Student: The target is a YgiT-type zinc finger domain-containing protein from Bacteroidota: MTCLICKSGTYKAGKVTVKLERGSSIVLIKETPAEVCDTCGNYLLDQKTTRAVLKHAKNSFKSGAELEVSKMILA

The starting binder is a nanobody: QLQLVESGGGLVQAGGSLRLSCTASGSLPLLGWFRQGPGKEREFVAYIRWLDGSTYYADSVKGRFTISRDNAKNTLYLQMNSLKSEDTAVYYCAAGGNSNSPNFFVWGKGTRVTVSS

A model of the two together, with the target as the first chain:
């Protein structure tokens, strides 16, 4: 599939670090499975992975941590 | 769960204006609009960054479309002016993060815009 952002690259299976920010808090979720543009690095997540990312980020922001770095674990 | 719900689509004459809304049940660092025209692939329209409100537009809409948000209502807007038949599409609200480039991984179901000539 052609990249939605750069329109030049093609999405390929890969892994990314998802970075989410809220105020001064940063959450980094390493090794997240994604379809990654081979040209610009834009990525897409499937529904299961998106749900896991959002749940993890919500819990981290609620805890008040300024920086959390973790590895994605999917069943 | 973060949900995005678009509204405001409809039929409009060329040269007209329309404002789309997207209500979010939460927030992410990037909010944006994409569209998919008949027989075409989905394409980027515009995004806005949560933190500083900075915006970026596709060349095809620059000067005609304006993205904005209301943080109190958690609502994203797309003001579309000087509409052309080429703007006919299903418009999708999207949200995501920013690692190396803008990325969007939460998607709405879309709202249809038809521009008649």
């Amino acid at each position: 599939m052609t990249c939605l952002i750069c329109k030049s690259g093609t999405y390929k299976a890969g892994k990314v670090t998802v970075k989410l920010e809220r105020g001064s808090s940063i959450v980094l979720i390493k090794e997240t499975p994604a379809e990654v543009c081979d040209t610009c690095g834009n990525y897409l997540l499937d529904q299961k992975t998106t749900r896991a990312v959002l749940k993890h980020a919500k819990n981290s922001f609620k805890s008040g941590a300024e920086l959390e770095v973790s590895k994605m674990i999917l069943a | 769960q973060l949900q995005l719900v678009e509204s405001g689509g409809g039929l409009v004459q060329a040269g007209g204006s329309l404002r789309l809304s997207c209500t979010a049940s939460g927030s992410l660092p990037l909010l944006g609009w994409f569209r998919q025209g008949p027989g075409k692939e989905r394409e980027f329209v515009a995004y806005i960054r949560w933190l500083d409100g900075s915006t970026y537009y596709a060349d095809s809409v620059k000067g005609r479309f304006t993205i904005s948000r209301d943080n109190a209502k958690n609502t994203l807007y797309l003001q579309m002016n000087s509409l052309k038949s080429e703007d006919t599409a299903v418009y999708y609200c999207a949200a995501g993060g920013n690692s190396n480039s803008p990325n969007f991984f939460v998607w709405g179901k879309g709202t249809r815009v038809t521009v008649s000539s």

Which part of the target is the site?

Tutor: It spans the target's strand residues K19 to E21 and G41 to L44, helix residues T50, V53 and L54, and loop residues M1, T2, L4, I5, K7 and L45. Numbering is sequential along each chain, with no antibody scheme. Nothing here is measured in a lab: the structures are predicted, and each effect is judged from the computed interface.

Student: What does P102M do, in the binder's CDR3 loop?

Tutor: This candidate is predicted to bind worse than the start. Neither has a reliable placement on the target, so contacts cannot explain it. Proline restricts the backbone, and methionine may leave the loop too flexible.

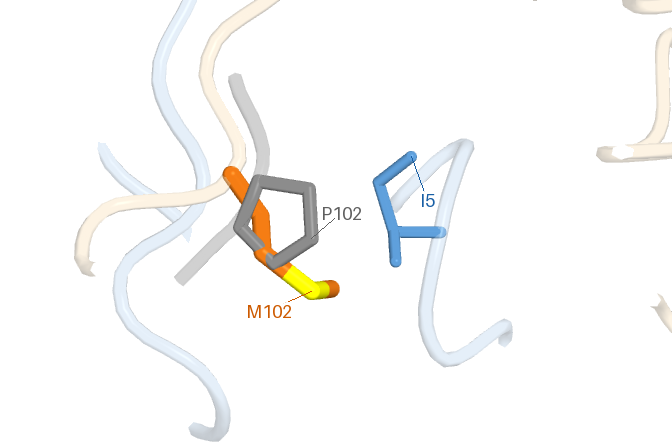
P102M near target I5, with the old side chain gray, the new one orange and target residues blue. Each close-up shows one of several predicted models, with close polar atoms joined by dashes; some don't hold up in repeat predictions, and the text doesn't count them.

Student: And G97K, earlier in that loop?

Tutor: The calculation disfavors it relative to the start. The pose remains uncertain, but a long, charged lysine may not fit where glycine does.

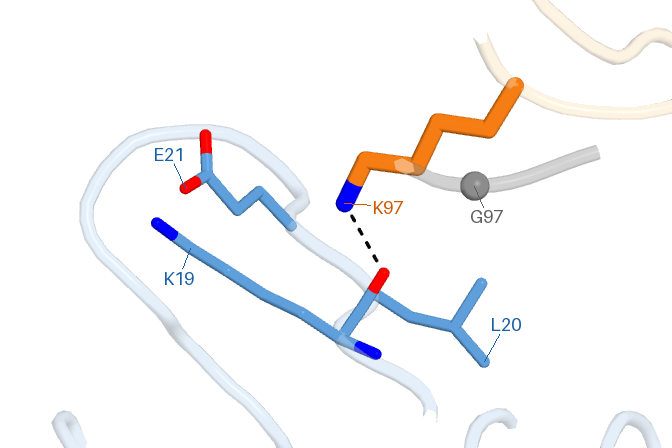
G97K with target K19, L20 and E21.

Student: What about F105I, near the end of CDR3?

Tutor: It is expected to be a weaker binder than the start. An aromatic ring becomes a smaller, branched hydrophobic group, with no dependable pose to show why that matters.

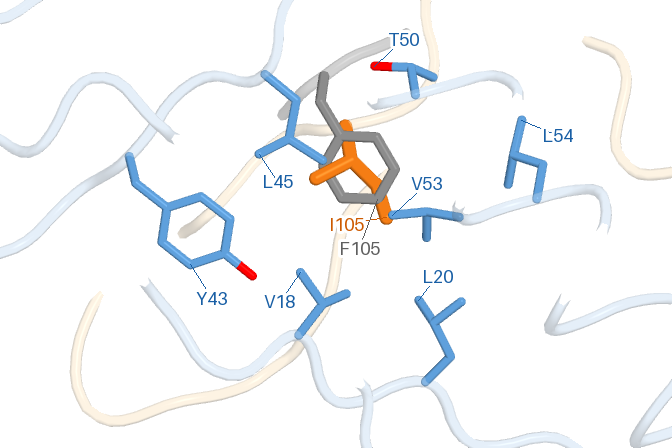
F105I with target residues including L20, L45, T50 and L54.

Student: How does S99L fare?

Tutor: It is predicted to diminish binding, so the start stays the running best. Leucine adds bulk to CDR3 and removes a hydroxyl that could hydrogen bond, though neither structure is certain enough to blame either change.

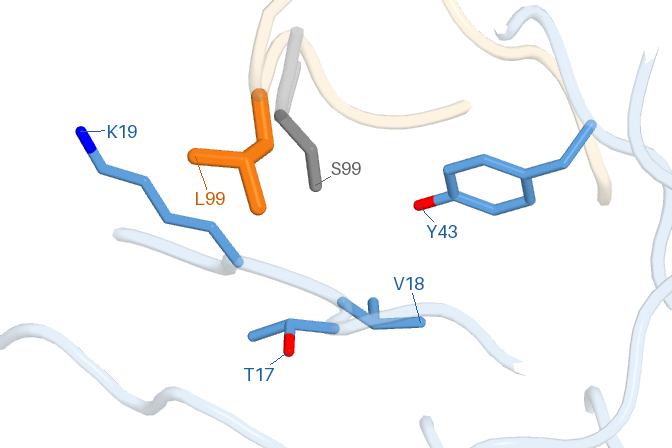
S99L with target T17, V18, K19 and Y43.

Student: And N103I?

Tutor: This candidate is predicted to bind worse than the start. Its placement is unresolved, so I can only infer that this CDR3 position prefers a polar amide to a branched hydrocarbon.

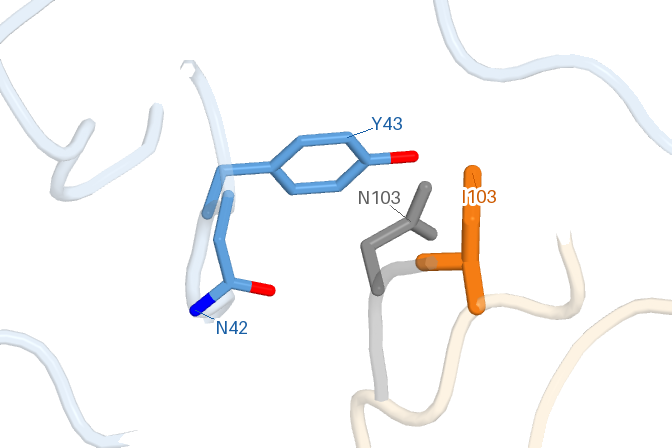
N103I beside target N42 and Y43.

Student: What happens with F105H?

Tutor: It is disfavored by the calculation against the start. Histidine keeps a ring but is smaller and more polar, and there are no trustworthy contacts to compare.

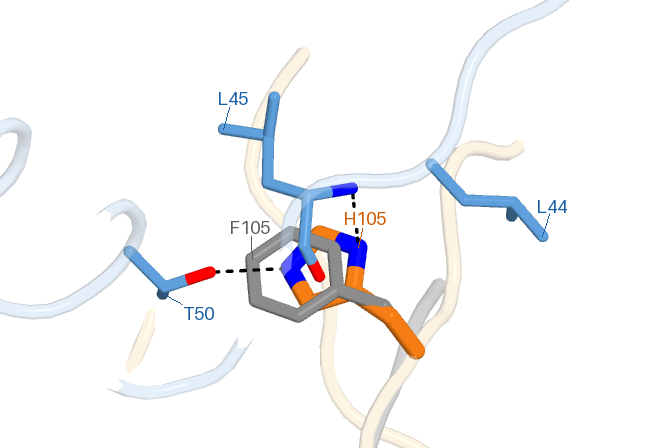
F105H with target L44, L45 and T50, the old binder laid onto the new pose.

Student: What about S27Q, over in CDR1?

Tutor: Predicted binding is about unchanged, and the start is kept. A longer polar side chain seems tolerated here, although the pose is still unsettled.

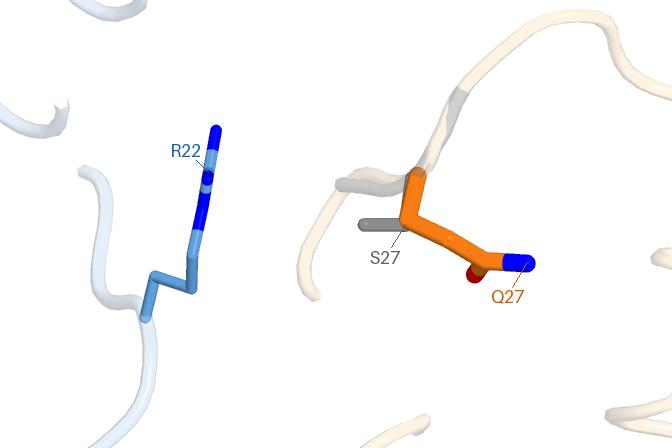
S27Q near target R22.

Student: And F105Q?

Tutor: It is expected to be a weaker binder than the start. Trading the ring for an amide may give up useful hydrophobic surface, but the model cannot place this candidate reliably.

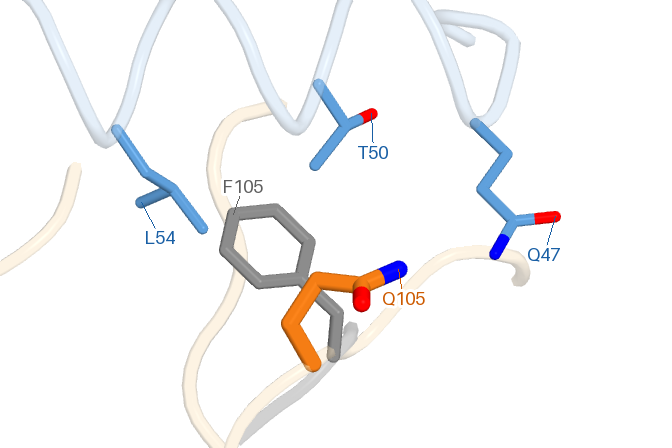
F105Q with target Q47, T50 and L54, the old binder laid onto the new pose.

Student: What does L28I do in CDR1?

Tutor: It is predicted to diminish binding relative to the start. Isoleucine has the same volume but branches nearer the backbone, so shape may matter. No firm contacts are available to check that.

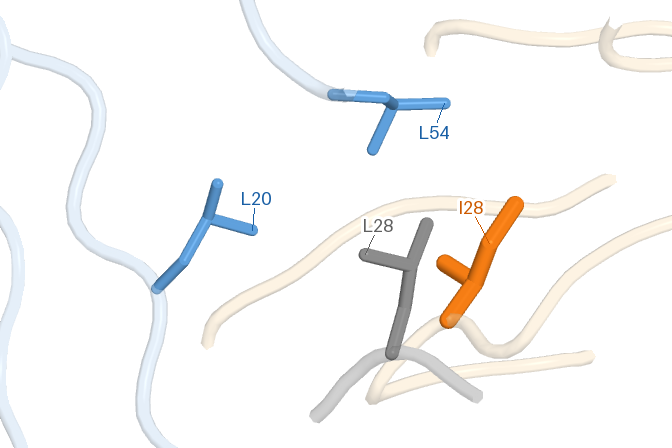
L28I with target L20 and L54.

Student: And L28F, at the same position?

Tutor: That is also predicted to bind worse, again with an uncertain pose. Both replacements are hydrophobic, which suggests that the starting loop prefers leucine's particular shape. The start remains the running best.

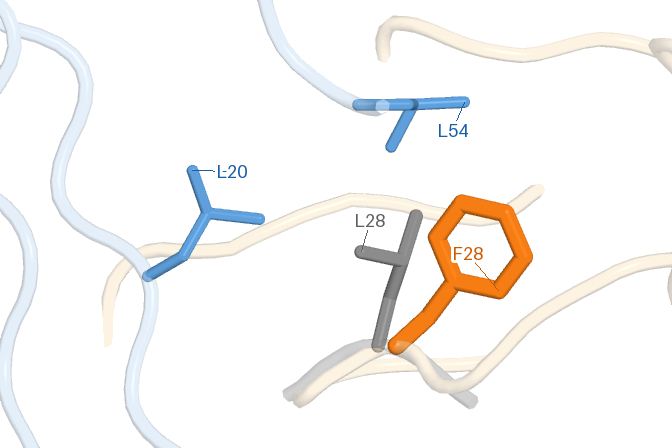
L28F with target L20 and L54.

Student: How about N98E, in CDR3?

Tutor: It is predicted to boost binding, and it becomes the running best. With N98 the binder has no reliable placement, whereas E98 just grazes target K19. The new negative charge may be drawn to that lysine, though so light a contact is thin evidence.

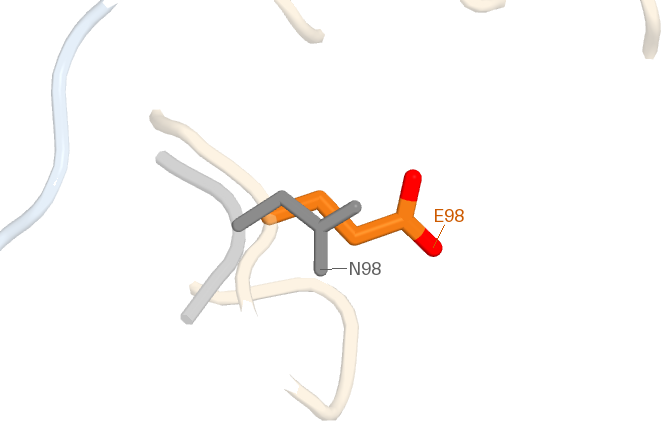
N98E, with no target residue close enough to be drawn.

Student: What does G96S do on top of that?

Tutor: This candidate is expected to be a far stronger binder, so the running best now carries N98E and G96S. Neither glycine nor serine at 96 holds a steady contact with the target, and the changes appear elsewhere. Binder G97 gains a backbone-to-backbone hydrogen bond with target E21. Binder E98 now rests against target K19, while also coming near the like charge of E21, and binder L28 loses its contact with target L54.

Serine allows fewer backbone shapes than glycine, so it may settle CDR3 against the target's strand, an indirect benefit that apparently outweighs those costs.

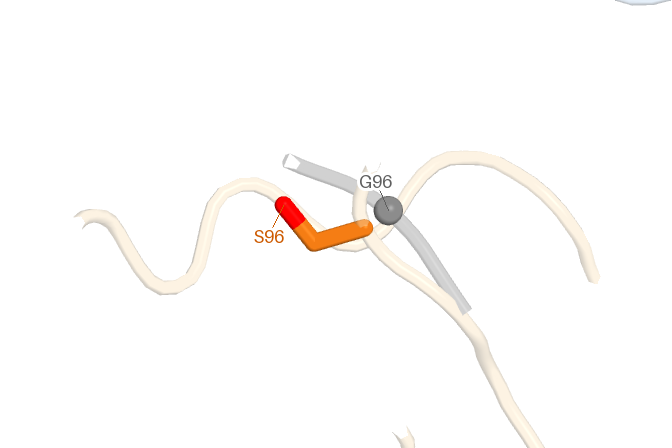
G96S, with no target residue near enough to be shown.

Student: What about F105N in this background?

Tutor: It is predicted to bind far worse than the running best. Binder F105 lies against target V18, L20, L45, T50, V53 and L54, and its backbone hydrogen bonds to T50. With asparagine, the model no longer finds a convincing pose. A small polar amide probably suits this largely hydrophobic patch poorly.

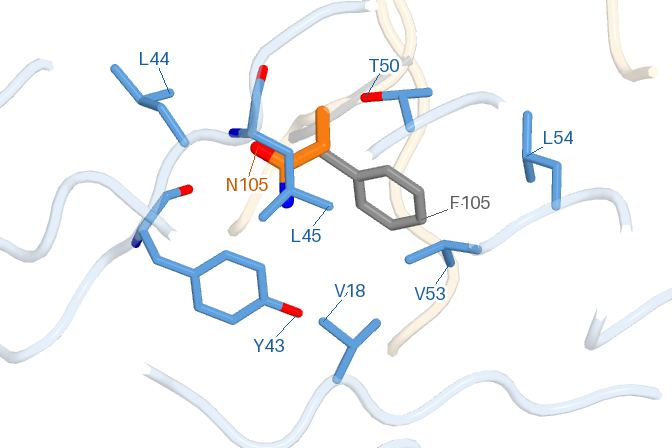
F105N laid onto the earlier design's pose, with target residues including V18, L45, T50 and L54.

Student: And F104Y, next door?

Tutor: The calculation disfavors it, so it is not kept. Binder F104 only brushes target Y43 and L44, while the tyrosine sits against target I5. Elsewhere, the binder's framework residue E41 loses its hydrogen bond to the backbone of target T2. The added hydroxyl may shift how the binder sits, gaining one contact at the expense of another.

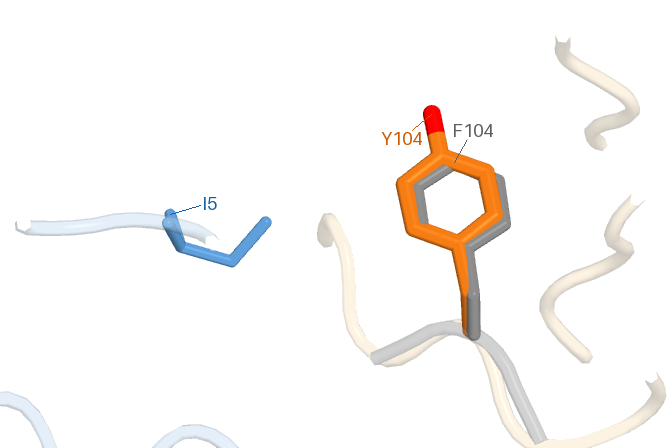
F104Y beside target I5.

Student: What does E98R do?

Tutor: It is predicted to diminish binding greatly, and E98 stays. The glutamate lies against target K19 and near target E21, while the arginine candidate has no dependable placement. One might expect a positive charge to pair with E21. Yet glutamate is favored over both asparagine and arginine, which suggests that complementing K19 matters more. Arginine's bulk may also contribute.

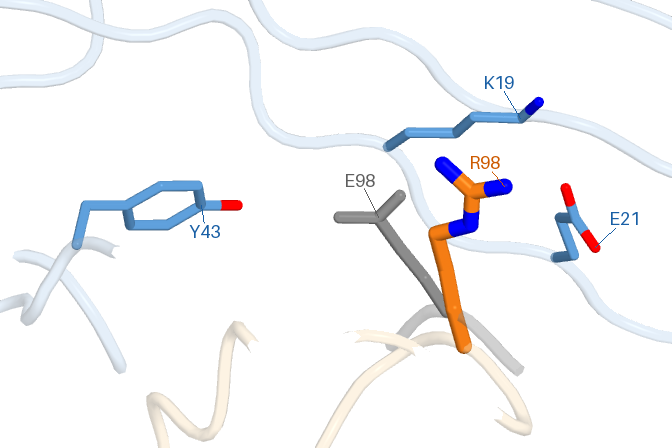
E98R with target K19, E21 and Y43.

Student: And F105I, now alongside G96S and N98E?

Tutor: Here it is predicted to bind better, and it becomes the running best. Of the target patch that phenylalanine covers, isoleucine keeps the packing against L45 and the backbone hydrogen bond to T50. Binder E98 gains contact with target E21, while binder V106 loses contact with target L54.

The contacts do not fully explain the gain, but a smaller hydrophobic group may let the loop sit more snugly along the target's strand. The same mutation is disfavored in the starting design, so its effect depends on the rest of the loop.

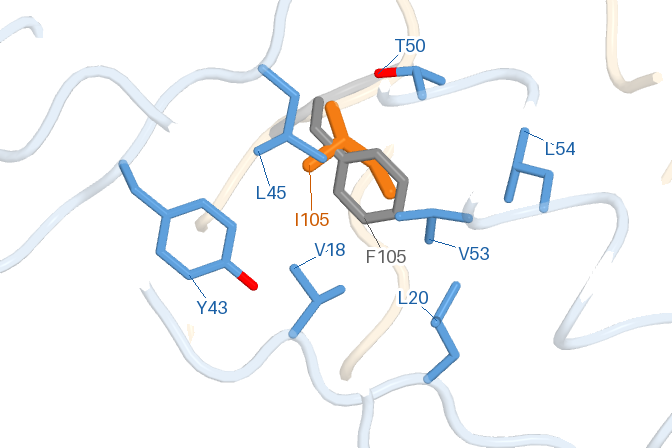
F105I with target residues including V18, L20, L45 and T50.

Student: Which candidate ranks highest overall?

Tutor: The one carrying G96S, N98E and F105I, which is expected to be a far stronger binder than the start and has a confidently predicted interface: QLQLVESGGGLVQAGGSLRLSCTASGSLPLLGWFRQGPGKEREFVAYIRWLDGSTYYADSVKGRFTISRDNAKNTLYLQMNSLKSEDTAVYYCAASGESNSPNFIVWGKGTRVTVSS

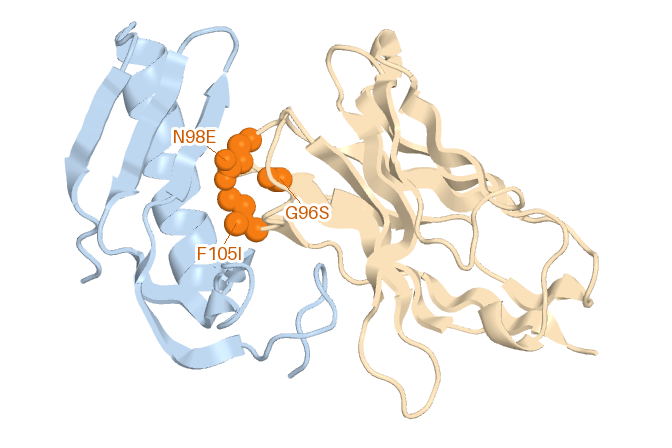
The whole final complex, with the target pale blue, the binder pale orange and the side chains that differ from the start as orange spheres.

Student: So what does this target want from a binder?

Tutor: The predictions favor a CDR3 that lies along the target's K19 to E21 strand. Binder G97 pairs its backbone with target E21, binder S99 hydrogen bonds to the same residue, and an acidic side chain at binder 98 meets target K19. Serine is preferred to glycine at 96, probably for loop shape.

Further along, binder P102 rests on target I5 and makes a backbone hydrogen bond to target N42. Binder N103 hydrogen bonds to target N42 and to the backbone of target Y43. Binder 105 favors a hydrophobic side chain against target L45, with isoleucine preferred once S96 and E98 are present. In the framework, binder F34, R42 and W107 gather around target L4, and binder E41 hydrogen bonds to target T2, although no mutation tests these positions.

The calculation argues against arginine at binder 98, polar residues at 105 and tyrosine at 104. In the starting background, where poses are uncertain, it also disfavors lysine at 97, leucine at 99, methionine at 102, isoleucine at 103, and isoleucine or phenylalanine at 28.